The target is the transcription regulator TrmB N-terminal domain-containing protein from Candidatus Thermoplasmatota.

Target sequence: MKILNDTKNLKCDGAVKCIFNLNELDIKVYKELKKEKNIRADELAEILKKERSTVYRSLQKLTKCGICIKQTKNLEKGGYFHTYSCSGKLEIKKAAEECLEEWYNVVKKTLSQLNE

Starting minibinder: HESLADKFVKKMEKKLKKPKNSKEELKEILEDALEFFVAFMKAIRKGDTKSFFFGEGAEEEEVEENFDDKFLEALIAMKKIFKKILKKLKAQ

All structures and effects on binding here are computed predictions, not measurements.

The first design carries L75K, and relative to the start, predicted binding deteriorates. L75, on binder helix 4, rests against the target's F20 and L100. With lysine there, the complex cannot be modelled reliably, so there are no new contacts to inspect. The likely trouble is the cost of burying a charge between hydrophobic side chains. The start remains the incumbent, meaning the best design so far and the one each new variant is built on.

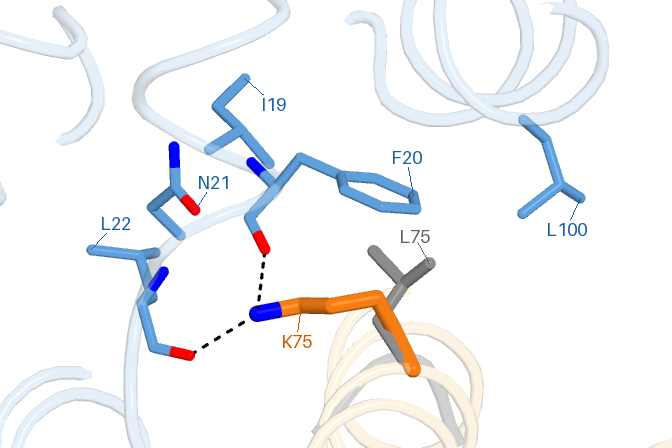
L75K near target F20 and L100, with the old side chain in gray, the new one in orange and target residues in blue. Each close-up shows one of several predicted models, with close polar atoms joined by dashes; the text follows the consensus of the predictions, so the two can differ.

With D68I, the binder is predicted to hold the target about as tightly as the incumbent does. The helix 4 aspartate hydrogen-bonds to target Y30 and lies against it. Isoleucine gives up the bond but touches target Y30, K89 and I92, so nonpolar contact may be making up for the polar one. The mutation is not kept.

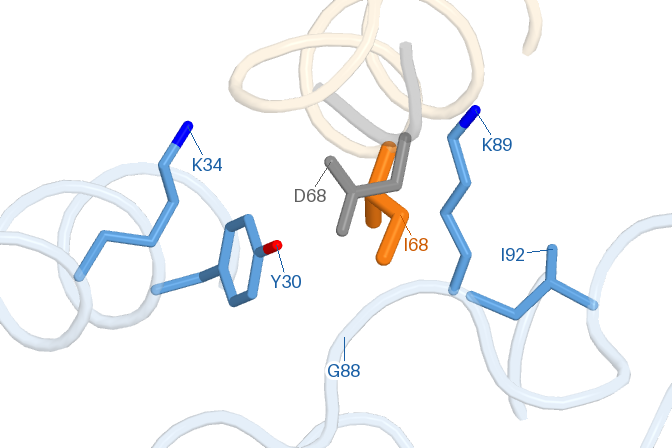
D68I beside target Y30, K34, K89 and I92.

Taken on its own, K79R appears binding-neutral in the prediction. K79, on helix 4, donates a hydrogen bond to the backbone of target F20 and leans on target W103. Arginine does both and also reaches the backbone of target L22. Either long, positive side chain seems able to do this job, and the added bond brings no evident benefit. Lysine stays.

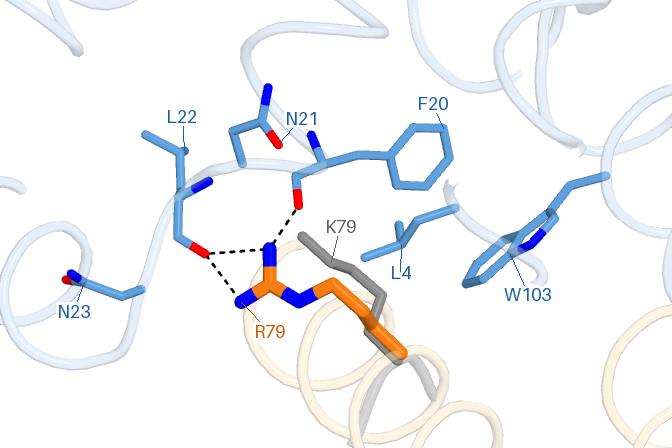
K79R with target F20, L22 and W103.

The pair F37W and I44Q, both on helix 2, seems to hurt predicted binding. In the incumbent, F37 sits among target L100, W103, Y104 and V107, while I44 touches target K93. The variant has no dependable placement on the target. Tryptophan may be too bulky for that site, or glutamine may spoil a useful nonpolar contact, but the effects cannot be separated and both are dropped.

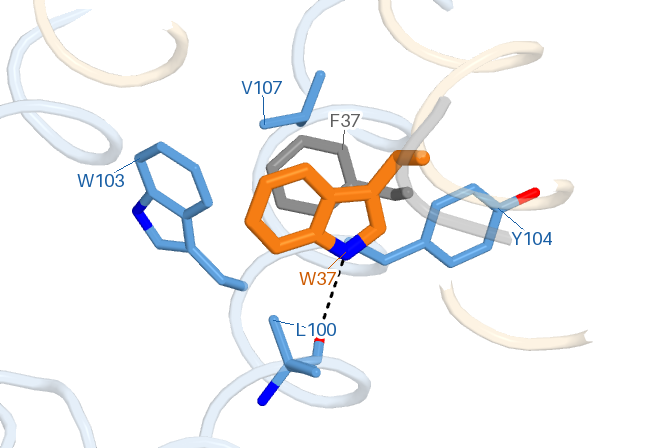
F37W among target L100, W103, Y104 and V107.

Next come L30W and L72V, and against the incumbent, computed binding weakens. L30 on helix 2 meets target L111, and L72 on helix 4 meets target I27 and Y30. Again the new complex is too uncertain to read. Crowding by tryptophan and a gap left by the shorter valine are both plausible, and the leucines stay.

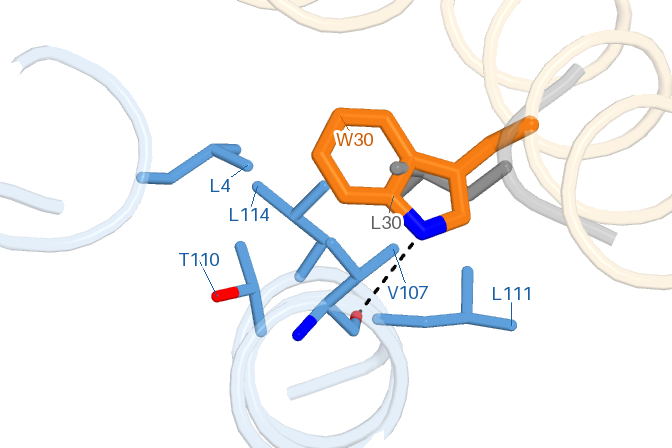
L30W near target V107, T110, L111 and L114.

As for D69E with L75M, both on helix 4, this design is predicted to bind more tightly. Glutamate preserves the aspartate's salt bridge to target K34 and its contact with target K31, and the longer chain also reaches target Y30. Methionine stays on target F20 but trades target L100 for W103, offering a flexible chain without the charge of the lysine tried earlier. Elsewhere, binder L30 picks up target V107, while binder R45 loses its salt bridge to target E97. Either mutation could be responsible for the gain, and both enter the new incumbent.

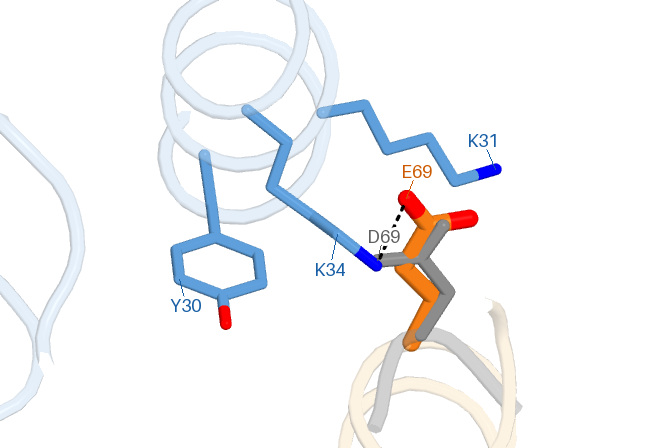
D69E facing target Y30, K31 and K34.

Taken together, K27F and F37Y on helix 2 appear to strongly disfavor modelled binding. K27 lies along target L111, L114 and N115, hydrogen-bonding to the L114 backbone and to N115. F37 is set against target L100, W103 and Y104. No trustworthy arrangement emerges for the variant, but a phenylalanine side chain cannot make the lysine's bonds, and tyrosine may push a hydroxyl into hydrophobic surroundings. Neither is kept.

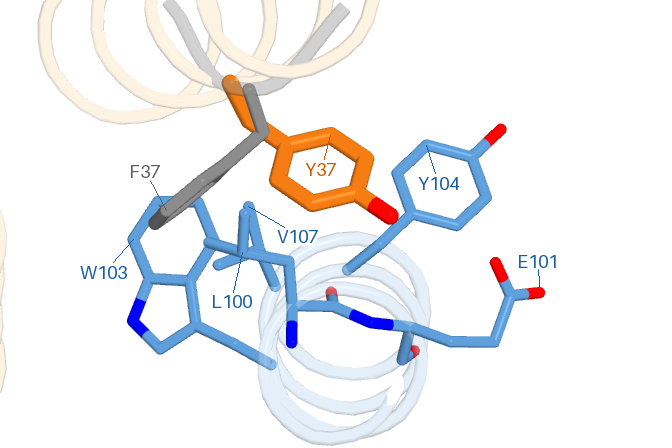
F37Y surrounded by target L100, W103, Y104 and V107.

A33I seems to help predicted binding. The helix 2 alanine only grazes target V107, whereas isoleucine makes proper contact with it, probably filling spare room beside a hydrophobic side chain. Farther away, binder R45 regains its salt bridge to target E97 and binder F71 meets target L100, although binder I44 loses target E97. As the only mutation, A33I earns the credit and joins the incumbent.

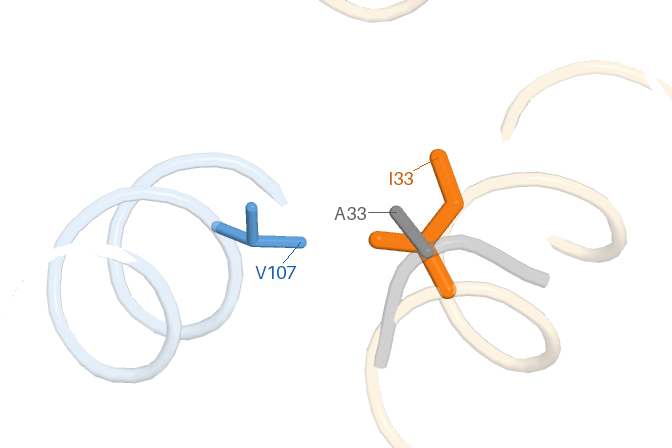
A33I opposite target V107.

With F40A and I76V, predicted binding improves over the incumbent. Position 40 on helix 2 still touches target L100 as alanine. On helix 4, valine keeps the isoleucine's contacts with target N23, E24 and I27 and adds target L22. Binder L72 also gains target I19, and binder M75 gains target C99, though the salt bridge from binder R45 to target E101 goes. Smaller side chains may let the helices settle closer, but neither mutation is tested alone. Both are carried forward.

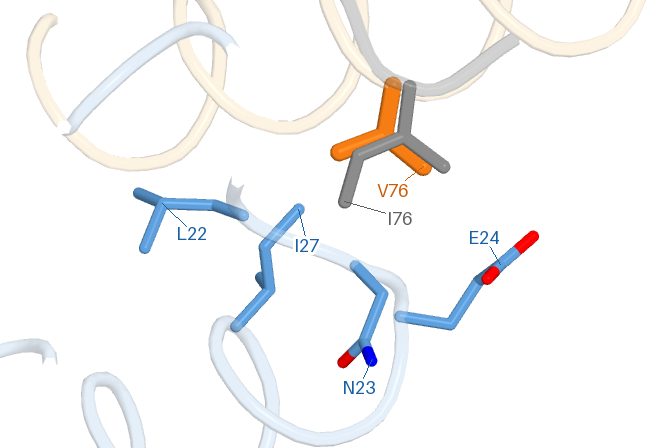
I76V with target L22, N23, E24 and I27.

Given L72I and K90H, both on helix 4, the binder is expected to hold the target more loosely. L72 now nestles among target I19, L22, I27, Y30 and I92. Isoleucine keeps target I27 and Y30 and finds target I67, but loses the rest. Histidine touches target L4, where K90 had no consistent partner. Branching near the backbone may fit poorly at 72, although the histidine could share the blame. The incumbent stands.

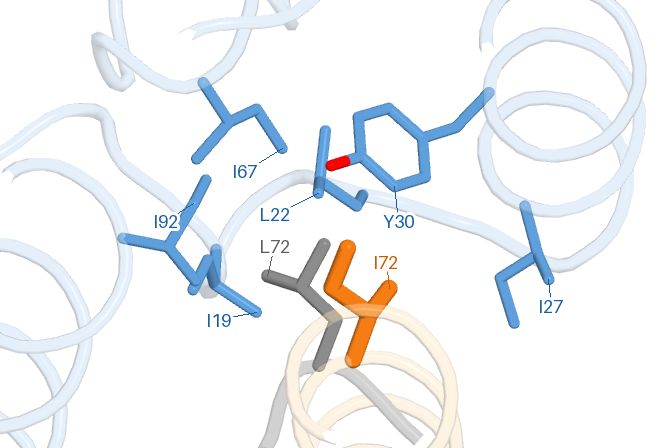
L72I amid target I19, L22, I27, Y30, I67 and I92.

In combination, M75I and F82L on helix 4 appear neutral for computed binding. Position 75 shifts from target C99 and L100 to target W103. F82 spans target W103, V106, V107 and T110, while leucine holds on to W103 and V107 and adds target I3. Both positions remain hydrophobic, which may be why the rearrangement is tolerated. Neither mutation is adopted.

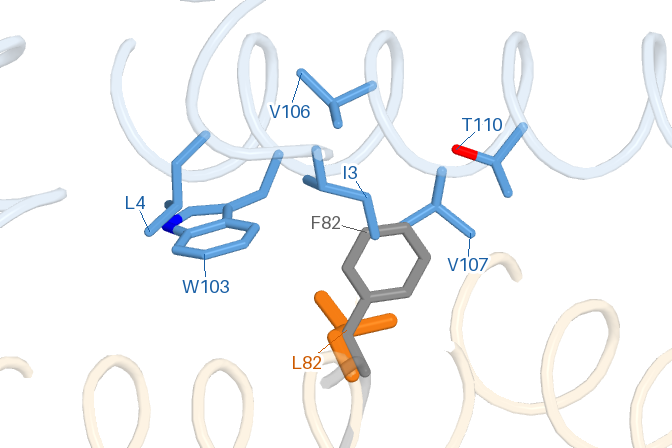
F82L near target I3, W103, V106, V107 and T110.

K79E with K80F, neighbors on helix 4, seems to hurt predicted binding badly. In this incumbent, K79 hydrogen-bonds to the backbone of target F20 and L22, and K80 forms a salt bridge with target E24. Glutamate touches target F20 and W103 but cannot donate those bonds, and phenylalanine finds no lasting partner. Losing adjacent polar anchors, while placing a negative charge near backbone carbonyls, could explain the size of the drop. Both lysines stay.

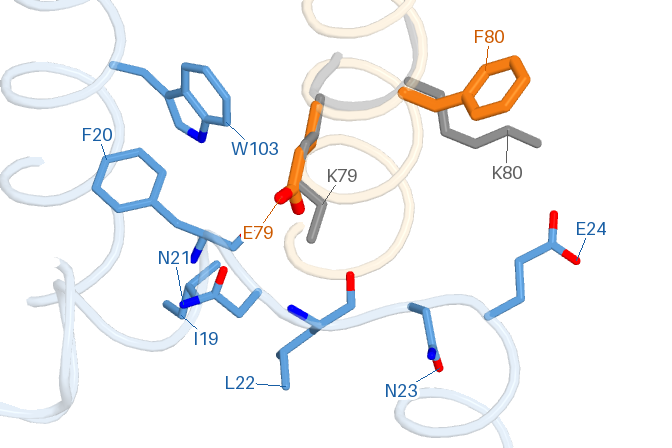
K79E and K80F beside target F20, L22, E24 and W103.

For K79H plus L86R, predicted binding is essentially unchanged from the incumbent. Histidine retains the hydrogen bond to the target's F20 backbone and the contact with target W103, but not the bond to target L22. Farther along helix 4, arginine exchanges the leucine's contacts with target M1 and I3 for a hydrogen bond to target T7. Binder R45 also recovers its salt bridge to target E101. Gains and losses may simply cancel, and the pair is not kept.

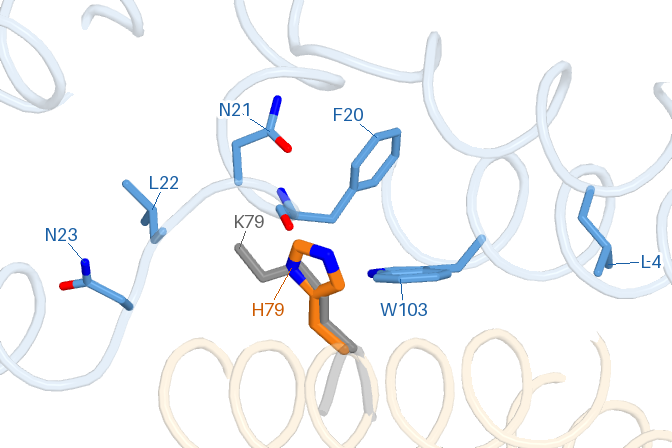
K79H next to target F20, L22 and W103.

Carrying F67E and K80Y on helix 4, the binder is modelled as binding more weakly. F67 covers target K93 and A96, whereas glutamate hardly reaches K93 despite their opposite charges. Tyrosine gives up the salt bridge to target E24 with no stable contact in return, and the bridge from binder E64 to target K93 disappears too. Either site could account for the decline, so the incumbent is retained without a clear culprit.

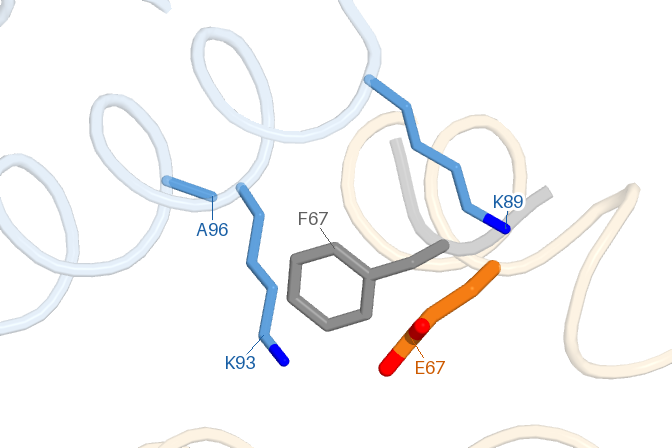
F67E near target K89, K93 and A96.

By itself, F82L appears to be neutral for predicted binding. Leucine keeps target W103 and V107 and lets go of target V106 and T110, much as it does alongside M75I. This suggests that the ring's wider reach is dispensable in this setting. With nothing gained, F82 stays.

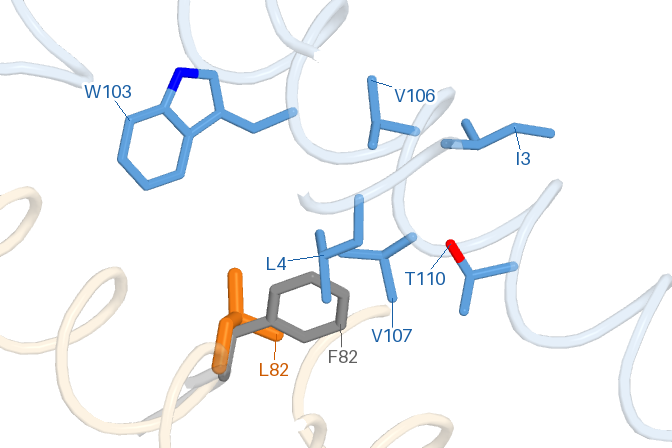
F82L against target W103 and V107, with V106 and T110 also drawn.

E31L together with K79I seems to harm computed binding. Position 31 on helix 2 touches target L111 either way. Isoleucine at 79 lies against target I19, F20 and W103, but its side chain cannot hydrogen-bond to the target backbone. Binder K83 picks up a bond to the backbone of target F20, apparently without rescuing the design. The contacts point toward position 79, though E31L is not cleared, and both are dropped.

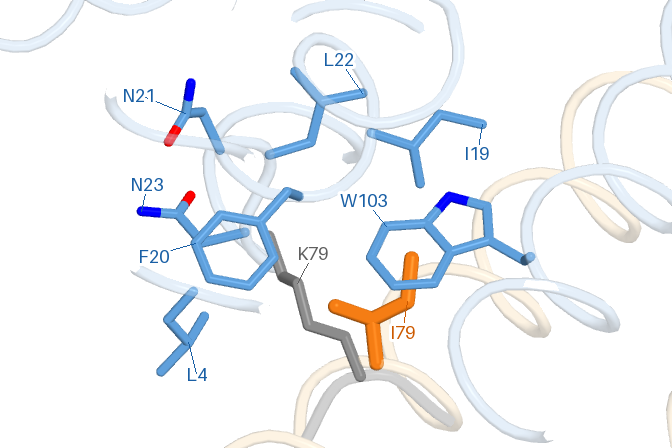
K79I with target I19, F20, L22 and W103.

With D68E and K79Q, predicted binding deteriorates sharply relative to the incumbent. D68 here hydrogen-bonds to target Y30, forms a salt bridge with target K34 and touches target I92, and glutamate keeps only the last of these. Glutamine preserves the lysine's backbone bonds and its contact with target W103, but lacks the charge. Lost electrostatic attraction may matter. However, D68I is tolerated in the starting binder, as is the usually uncharged histidine at 79 alongside L86R, so the contacts do not fully explain a drop this large. Neither mutation is kept.

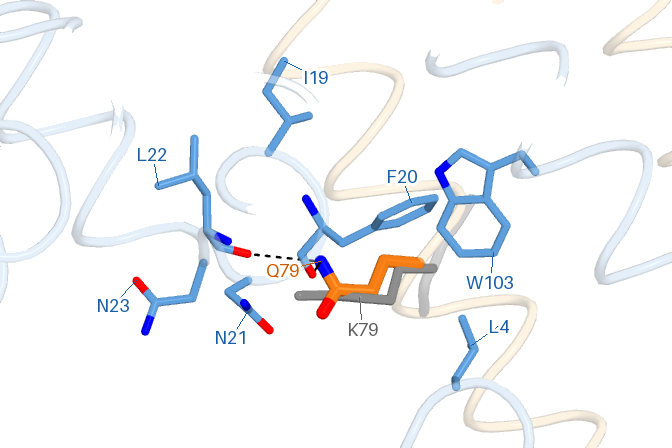
K79Q alongside target F20, L22 and W103.

As for L72V with F82M, this design is predicted to bind far more loosely. Valine retains only target I27 from the leucine's hydrophobic cluster, losing target I19, L22, Y30 and I92. Methionine at 82 keeps target W103 and V107, just as the tolerated leucine does. That makes the shortened side chain at 72 the likelier cause, although it is not isolated. The incumbent is unchanged.

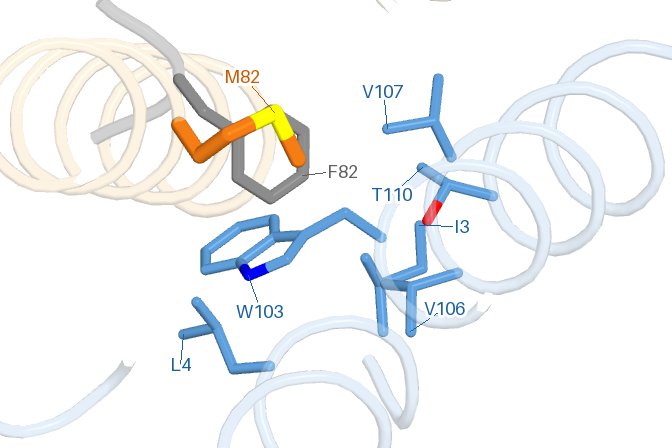
F82M near target W103, V106, V107 and T110.

The best design overall combines A33I, F40A, D69E, L75M and I76V. It is predicted to bind far better than the start, and its interface is modelled with confidence.

Final sequence: HESLADKFVKKMEKKLKKPKNSKEELKEILEDILEFFVAAMKAIRKGDTKSFFFGEGAEEEEVEENFDEKFLEAMVAMKKIFKKILKKLKAQ

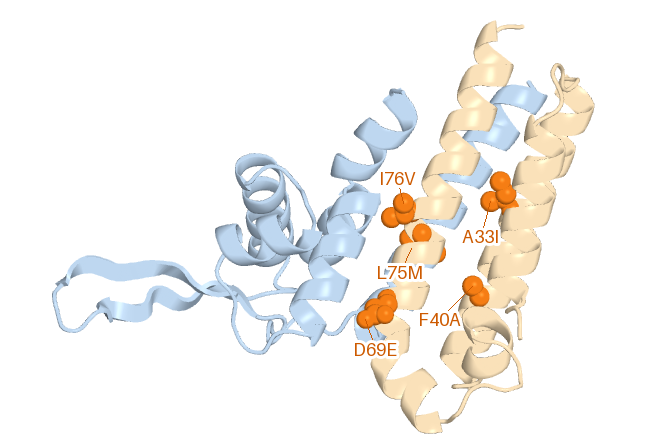
The final complex, with the target in pale blue, the binder in pale orange and side chains that differ from the start as orange spheres.

What the predictions favor against this target is a closely fitted hydrophobic face on binder helices 2 and 4, with polar anchors around it. On helix 2, L30, I33, L34, F37 and M41 cover the target helix bearing L100, W103, Y104, V107 and L111. Isoleucine at 33 is the one gain traced to a single mutation. More bulk is no general recipe, since the smaller A40 and V76 do better as a pair, while designs with tryptophan at 30, or tryptophan or tyrosine at 37, do worse, each with a second mutation present.

On helix 4, the predictions favor leucine at 72, reaching into the cluster around target I19, I27 and Y30. Every design with valine or isoleucine there falls behind, though always as part of a pair. Position 75 accommodates leucine, methionine or isoleucine but disfavors lysine, and 82 takes phenylalanine or leucine about equally well.

Around that core, the favored binder keeps K27 bonded to target N115, F67 over target K93 and A96, D68 and E69 beside target K34, and K80 paired with target E24. Position 79 is best given a hydrogen-bond donor that can carry positive charge, facing the target backbone at F20. Lysine and arginine both serve, as does histidine in the pairing tried, whereas designs with glutamate, isoleucine or glutamine there lose predicted affinity. On this evidence, avoid putting charge into the hydrophobic core, shortening the side chain at 72, or replacing the anchoring lysines at 27 and 80 with aromatic rings.